Side-chain replacements in a minibinder against the exodeoxyribonuclease 7 small subunit

The target was the exodeoxyribonuclease 7 small subunit: MAKTFEEMMQQLESIVKALDDEQVSLEKSIELYEQGVKLSQACQVKLTEAEEKITKLNSTEETTNE

The starting minibinder had the sequence: MSEEAARRLRKKRIIRAFLLLMFEALEEMARVLEEPGYSPEEKKRILGRKIKKIKRAMEGGGELREEVLREIEREEREHPLPLEEEARRRR

The predicted pose of the binder on its target:
Amino acid sequence: MAKTFEEMMQQLESIVKALDDEQVSLEKSIELYEQGVKLSQACQVKLTEAEEKITKLNSTEETTNE
Amino acid sequence: MSEEAARRLRKKRIIRAFLLLMFEALEEMARVLEEPGYSPEEKKRILGRKIKKIKRAMEGGGELREEVLREIEREEREHPLPLEEEARRRR
């Protein structure tokens, strides 16, 4: 049950949609915020890892950026 | 709506706006990463700057959240609720 980037982005989107419901209490909204921040951090890590892998795969032909 | 209820609604809207900005920034970064037109070096540079900004916002909590607060205040100023505006003018 590994979380993929896509799954985490879908969960983050769902949290944003849940927060659009004015029936949700402020206390629940704070809980959803904390969950959203954790998901955002995890997504950010995934994107950083993906960027590093792409850079590394090009390293055999890597040209230094001019 | 009571003044307390309005304040709680505003805080909920701030929270939503902050997370929405995070979601859109992350989605844009994913698009850049998948875009074949960017060189690997361009992808690294663009993503690196955006990732740093997001990390600082999450750790510091201040700058991006304050921009969201200012945006909410500007929206309310430009598109005030008609009843509240009339009540203010009648005073």

All structures were computed rather than measured, and each statement about binding was a prediction drawn from them.

The first mutant combined R13N, L20Y and F23N in the binder's first helix. R13 had formed a salt bridge with target E22, L20 had touched target V16, and F23 had rested against target M9, L12 and E13. Modelling marked it as a probably worse binder than the starting design. It could not be placed reliably on the target, so its contacts were unknown, but losing a charge pair and a hydrophobic ring were plausible costs.

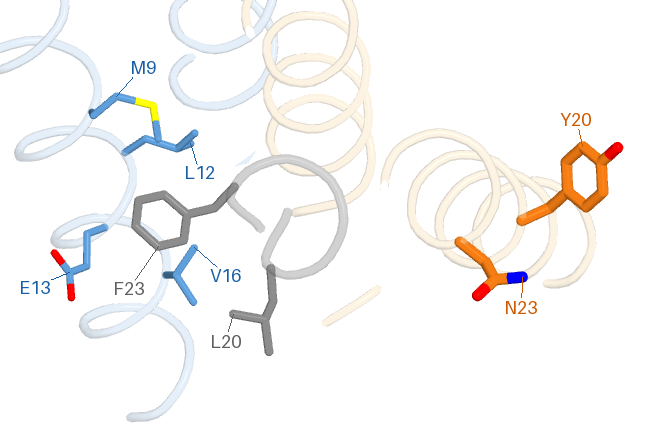
F23N and L20Y overlaid on the starting pose near target M9, L12, E13 and V16, with old side chains gray, new ones orange and target residues blue. Dashes in these pictures mark polar contacts in a single prediction; the text follows the consensus of the predictions, so the two can differ.

The second mutant carried I15Y, F23M and K55L. Besides the F23 patch, this involved the contacts of I15 with target L19, S29, I30 and Y33, and of K55 with target Q44. It was predicted to bind less tightly than the starting design. Again no dependable pose emerged to explain the result.

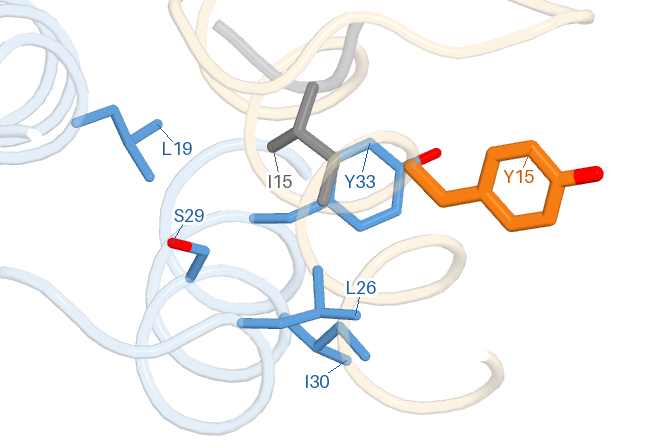
I15Y overlaid on the starting pose near target L19, S29, I30 and Y33.

Next came F18N, E76R and L83E. Only F18 had made steady contact, lying against target Y33. The predicted affinity gain was large, and this mutant became the current lead. None of the new side chains held a steady contact, but binder R16 reached target V16, while binder M22 and M58 engaged target Y33, the latter through a backbone hydrogen bond. Removing the bulky ring may have let the helices settle around Y33, although the charge replacements could also have contributed.

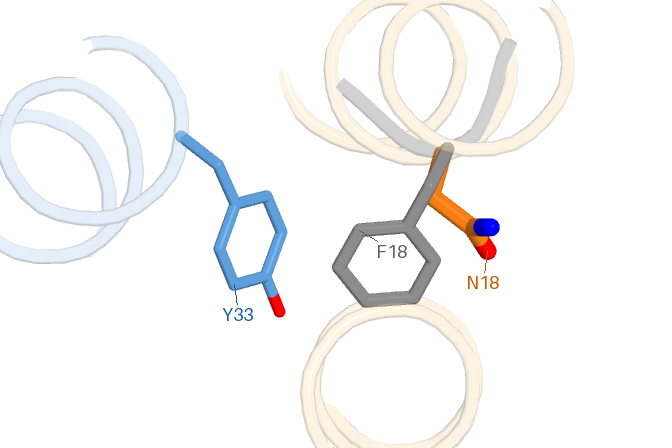
F18N beside target Y33.

The fourth mutant added R16I, L20F, L33F and L47V. R16 had paired with target D20 and touched target V16 and L19. L20 had met target V16, L33 target L47 and E51, and binder L47 target E51. It was computed to be a much worse binder. I16 kept only target L19, F20 stayed on V16, F33 shifted toward target A50 and I54, and V47 made little contact. Losing the D20 salt bridge, along with a hydrogen bond from binder K12 to the target loop, probably contributed.

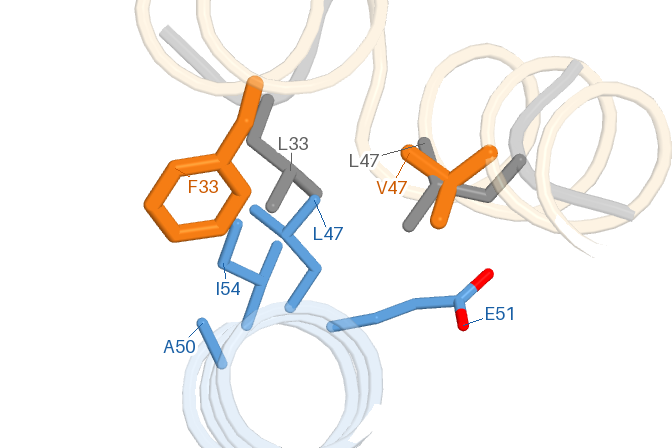
L33F and L47V near target L47, A50, E51 and I54.

The fifth mutant comprised I14L, I15L, L47V and V68I. I14 had lacked a steady partner, I15 had touched target I30 and Y33, binder L47 target E51, and V68 target L26 and I30. It was predicted to bind more tightly than the current lead and took its place, carrying all four replacements forward. L15 added target S29, while V47 and I68 kept their partners. Binder N18 now hydrogen-bonded to target Y33, and binder L19 reached target L12. Reshaping these side chains while keeping them hydrophobic apparently improved the seating of the first helix, though no single replacement could be credited.

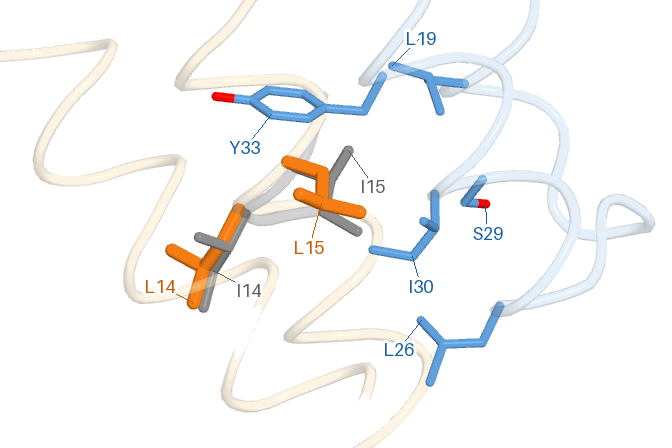
I15L and I14L near target L26, S29, I30 and Y33.

K11Q, M58A and G62E followed. M58, in the second helix, had lain against target S40 and Q41, whereas K11 and G62 had only grazed target L26 and Y33, respectively. Predicted affinity was about level, and the current lead was kept. A58 gave up both contacts and the other two positions stayed marginal, suggesting that the methionine's packing was dispensable.

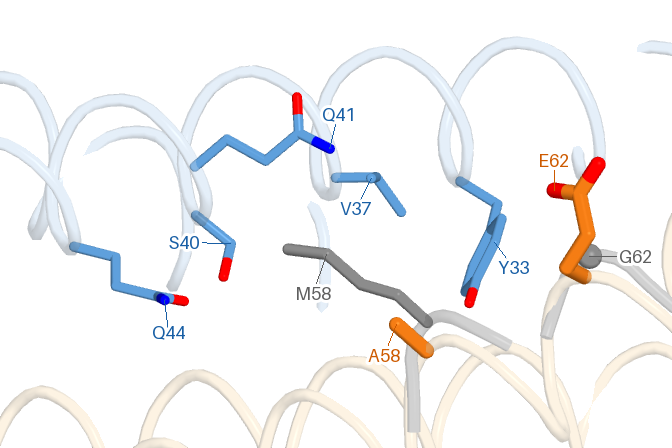
M58A and G62E near target Y33, S40 and Q41.

The seventh mutant placed L19Q, L20K and F23W in the middle of the first helix. Binder L19 had sat among target L12, V16, Y33, G36 and V37, beside L20 on target V16 and F23 on target M9, L12 and E13. The prediction was for a much worse binder. Q19 made hydrogen bonds to target S40 and the backbone of G36 and V37, K20 stayed on V16, and W23 lost M9. A charge beside valine or an oversized ring may have suited this largely hydrophobic surface poorly, whatever the new hydrogen bonds offered.

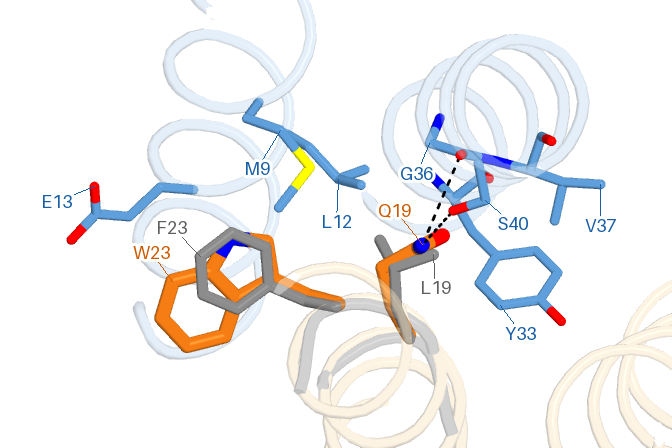
L19Q and F23W near target M9, L12, E13, G36, V37 and S40.

The eighth mutant carried L33V, R65Q and I72T. L33 had touched target L47 and E51, R65 had met target I30 and formed a salt bridge with E34, and I72 had touched target E27. It was expected to bind less tightly than the current lead. V33 reached only target A50, Q65 touched target Y33 and hydrogen-bonded to E34, and T72 made little contact. Shorter reach and the exchange of a salt bridge for a hydrogen bond were likely causes.

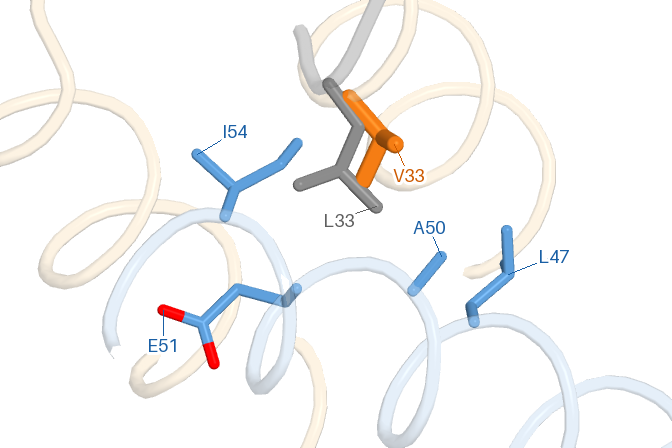
L33V near target L47, A50, E51 and I54.

N18L, L26F and M58A were then combined. N18 had hydrogen-bonded to target Y33, binder L26 had nestled among target M9, S40, C43, Q44 and L47, and M58 had touched target S40 and Q41. A loss of affinity was predicted. F26 additionally reached target F5 and L12, but L18 lacked the hydrogen bond, and binder L19 lost target L12, V16 and V37. Since M58A had been tolerated earlier, the missing bond or a ring wedging the helix away seemed more likely responsible.

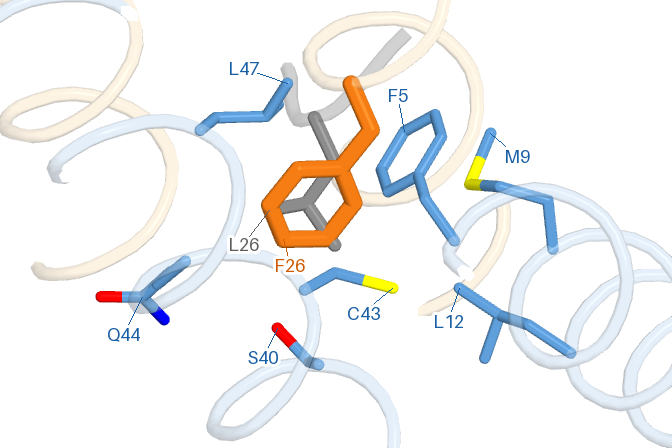
L26F among target F5, M9, L12, C43 and L47.

The tenth mutant contained N18S, F23L, K55M and A57G. N18 had bonded to target Y33 and F23 had covered target M9, L12 and E13, while K55 and A57 had been peripheral. Modelling indicated a probably worse binder. S18 lost the hydrogen bond, L23 lost M9, and binder L19 parted from target L12 and V16. Serine and leucine kept the general character of their positions but may have been too short.

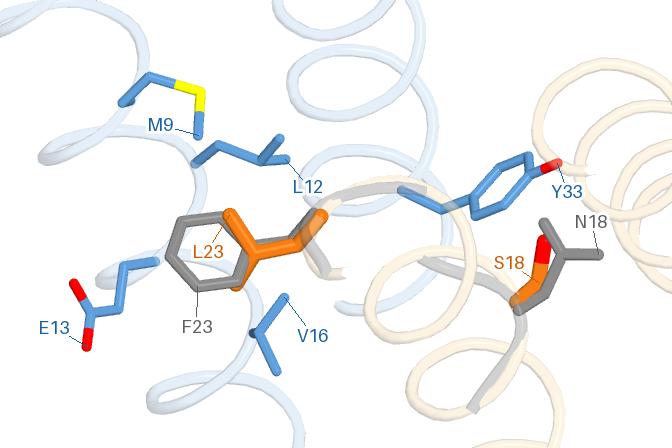
F23L and N18S near target M9, L12, E13 and Y33.

The next mutant introduced L26K, A57V, M58D and G61F. Binder L26 had occupied the site between target M9, C43 and L47, M58 had met target S40 and Q41, and A57 and G61 had skimmed target Y33. It was predicted to bind far less tightly than the current lead. K26 kept the leucine's neighbors and hydrogen-bonded to target S40 and Q44, while V57 and D58 had no steady partners. Those bonds probably could not repay the cost of stripping water from a lysine in such nonpolar surroundings, and the aspartate may have added to the penalty.

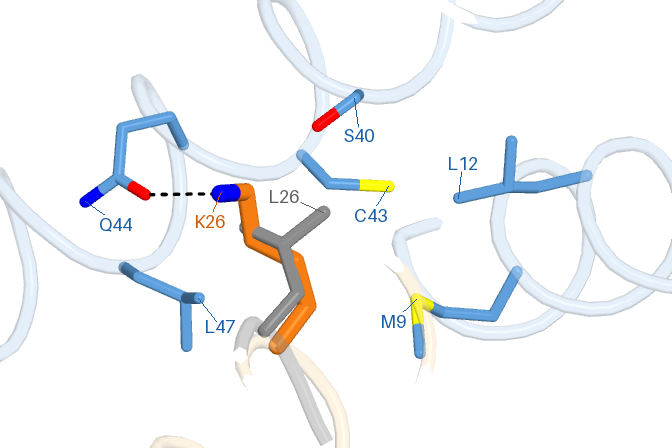
L26K among target M9, S40, C43, Q44 and L47.

K11W, G61Y and L69A altered residues that had only brushed target L26, Y33 and I30, respectively. Predicted affinity was essentially unchanged, and the current lead remained. W11 lay against target L26, and Y61 met target Y33 and hydrogen-bonded to E34, but binder L19, M58 and R65 each lost some packing. Gains at the rim may simply have offset losses elsewhere.

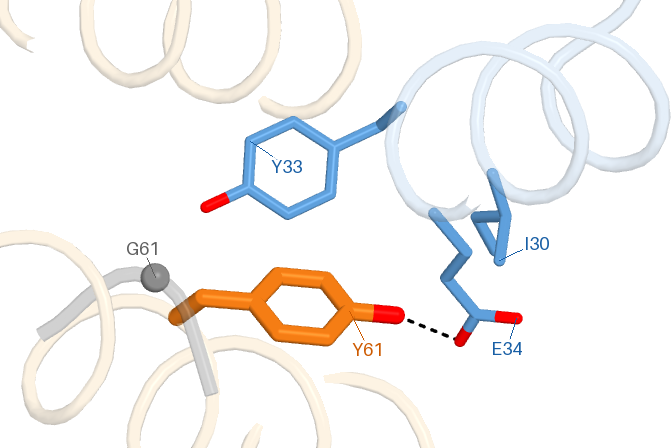
G61Y near target I30, Y33 and E34.

The thirteenth mutant joined L15I, L26F, K44L and I72V. L15 had touched target S29, I30 and Y33, binder L26 the site around target C43, K44 target E51, and I72 target E27. It was modelled as a much worse binder. L44 and V72 gained neighbors, but I15 lost target I30 and F26 added nothing. Binder L19 lost target L12, V16 and V37, as in the earlier L26F mutant, strengthening the inference that a ring here disturbed packing further along the helix.

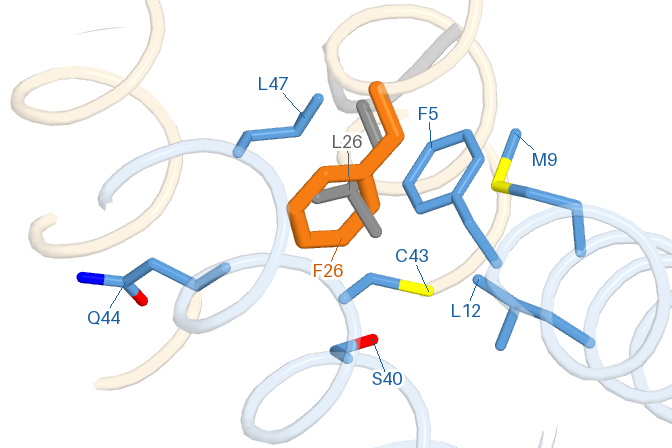
L26F near target M9, S40, C43, Q44 and L47.

The fourteenth mutant carried K12E, R13Q, L15I and E41A. K12 had hydrogen-bonded to the backbone of target loop residues E22 and V24, and R13 had paired with E22. L15 had touched target S29, I30 and Y33, while E41 had no steady partner. Binding was predicted to be weaker than that of the current lead. The loop hydrogen bonds and salt bridge disappeared, and I15 traded S29 and I30 for target L19. Glutamate could not donate hydrogen bonds as lysine had, and its charge was probably unwelcome beside the acidic loop.

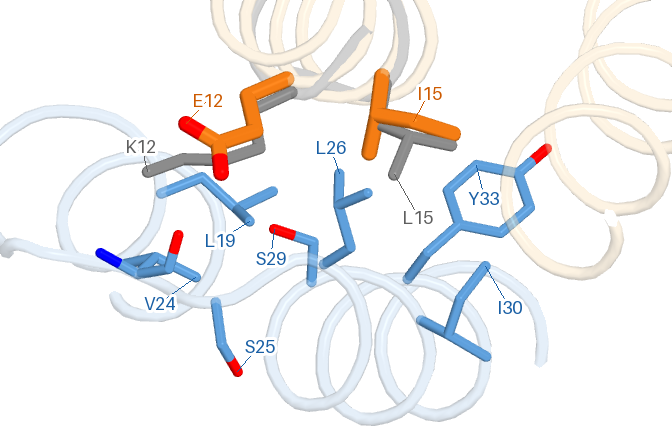
K12E and L15I near target L19, V24, L26, S29 and I30.

L26V, E27A, V47P and L69Q came next. Binder L26 had spanned target M9, S40, C43, Q44 and L47, binder E27 had touched target M9, V47 had met target E51, and L69 had grazed target I30. The result was a predicted affinity loss. V26 gained target F5 but lost S40, Q44 and L47, and P47 made no steady contact. Valine probably underfilled the site, and proline may have distorted the second helix.

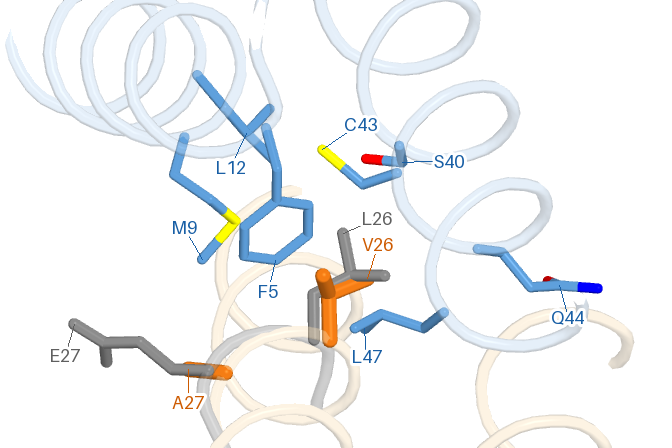
L26V and E27A near target F5, M9, S40, C43 and Q44.

The sixteenth mutant combined L19Q, A30Y, P40N and I51T. Binder L19 had touched target L12, V16, Y33, G36 and V37. A30 had met target F5, P40 target I54 and N58, and I51 target Q44. The change was computed to be probably neutral and was not adopted. Q19 retained much of the packing and hydrogen-bonded to target S40, while Y30 added target L47. Glutamine thus seemed tolerable here, pointing toward L20K or F23W in the seventh mutant, although compensation by the other replacements could not be excluded.

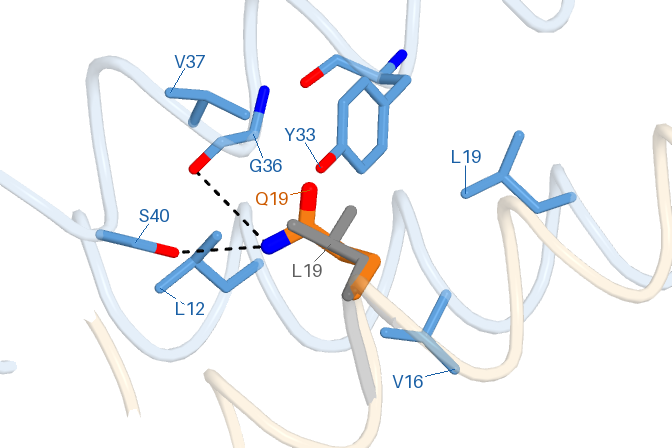
L19Q among target V16, L19, Y33, G36 and S40.

The best design overall was the fifth mutant, which carried I14L, I15L, F18N, L47V, V68I, E76R and L83E and was predicted to bind far better than the start. Its sequence was: MSEEAARRLRKKRLLRANLLLMFEALEEMARVLEEPGYSPEEKKRIVGRKIKKIKRAMEGGGELREEILREIERERREHPLPEEEEARRRR

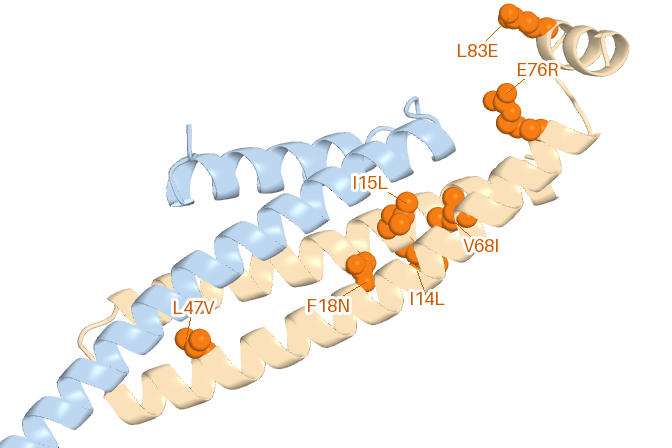
The whole final complex, with the target pale blue, the binder pale orange and side chains differing from the start as orange spheres.

The predictions favored a binder whose first helix laid closely fitted hydrophobic side chains along the target's helices. These were leucine at position 15 against target S29, I30 and Y33, phenylalanine at 23 against target M9 and L12, and leucine at 26 between target M9, C43 and L47, supported by leucines at 20 and 33. Binder position 19 accommodated leucine or, in one combination, glutamine. The favored polar residues were K12, R13 and R16 facing the target's acidic loop, N18 bonding to target Y33, and R65 paired with target E34. Binder positions 11, 58, 61 and 62 appeared more permissive.

Because replacements always came in groups, these preferences remained inferences. The predictions nonetheless argued against removing the positive charges near the loop, exchanging F23, putting proline within the second helix at position 47, or making binder position 26 larger, smaller or charged.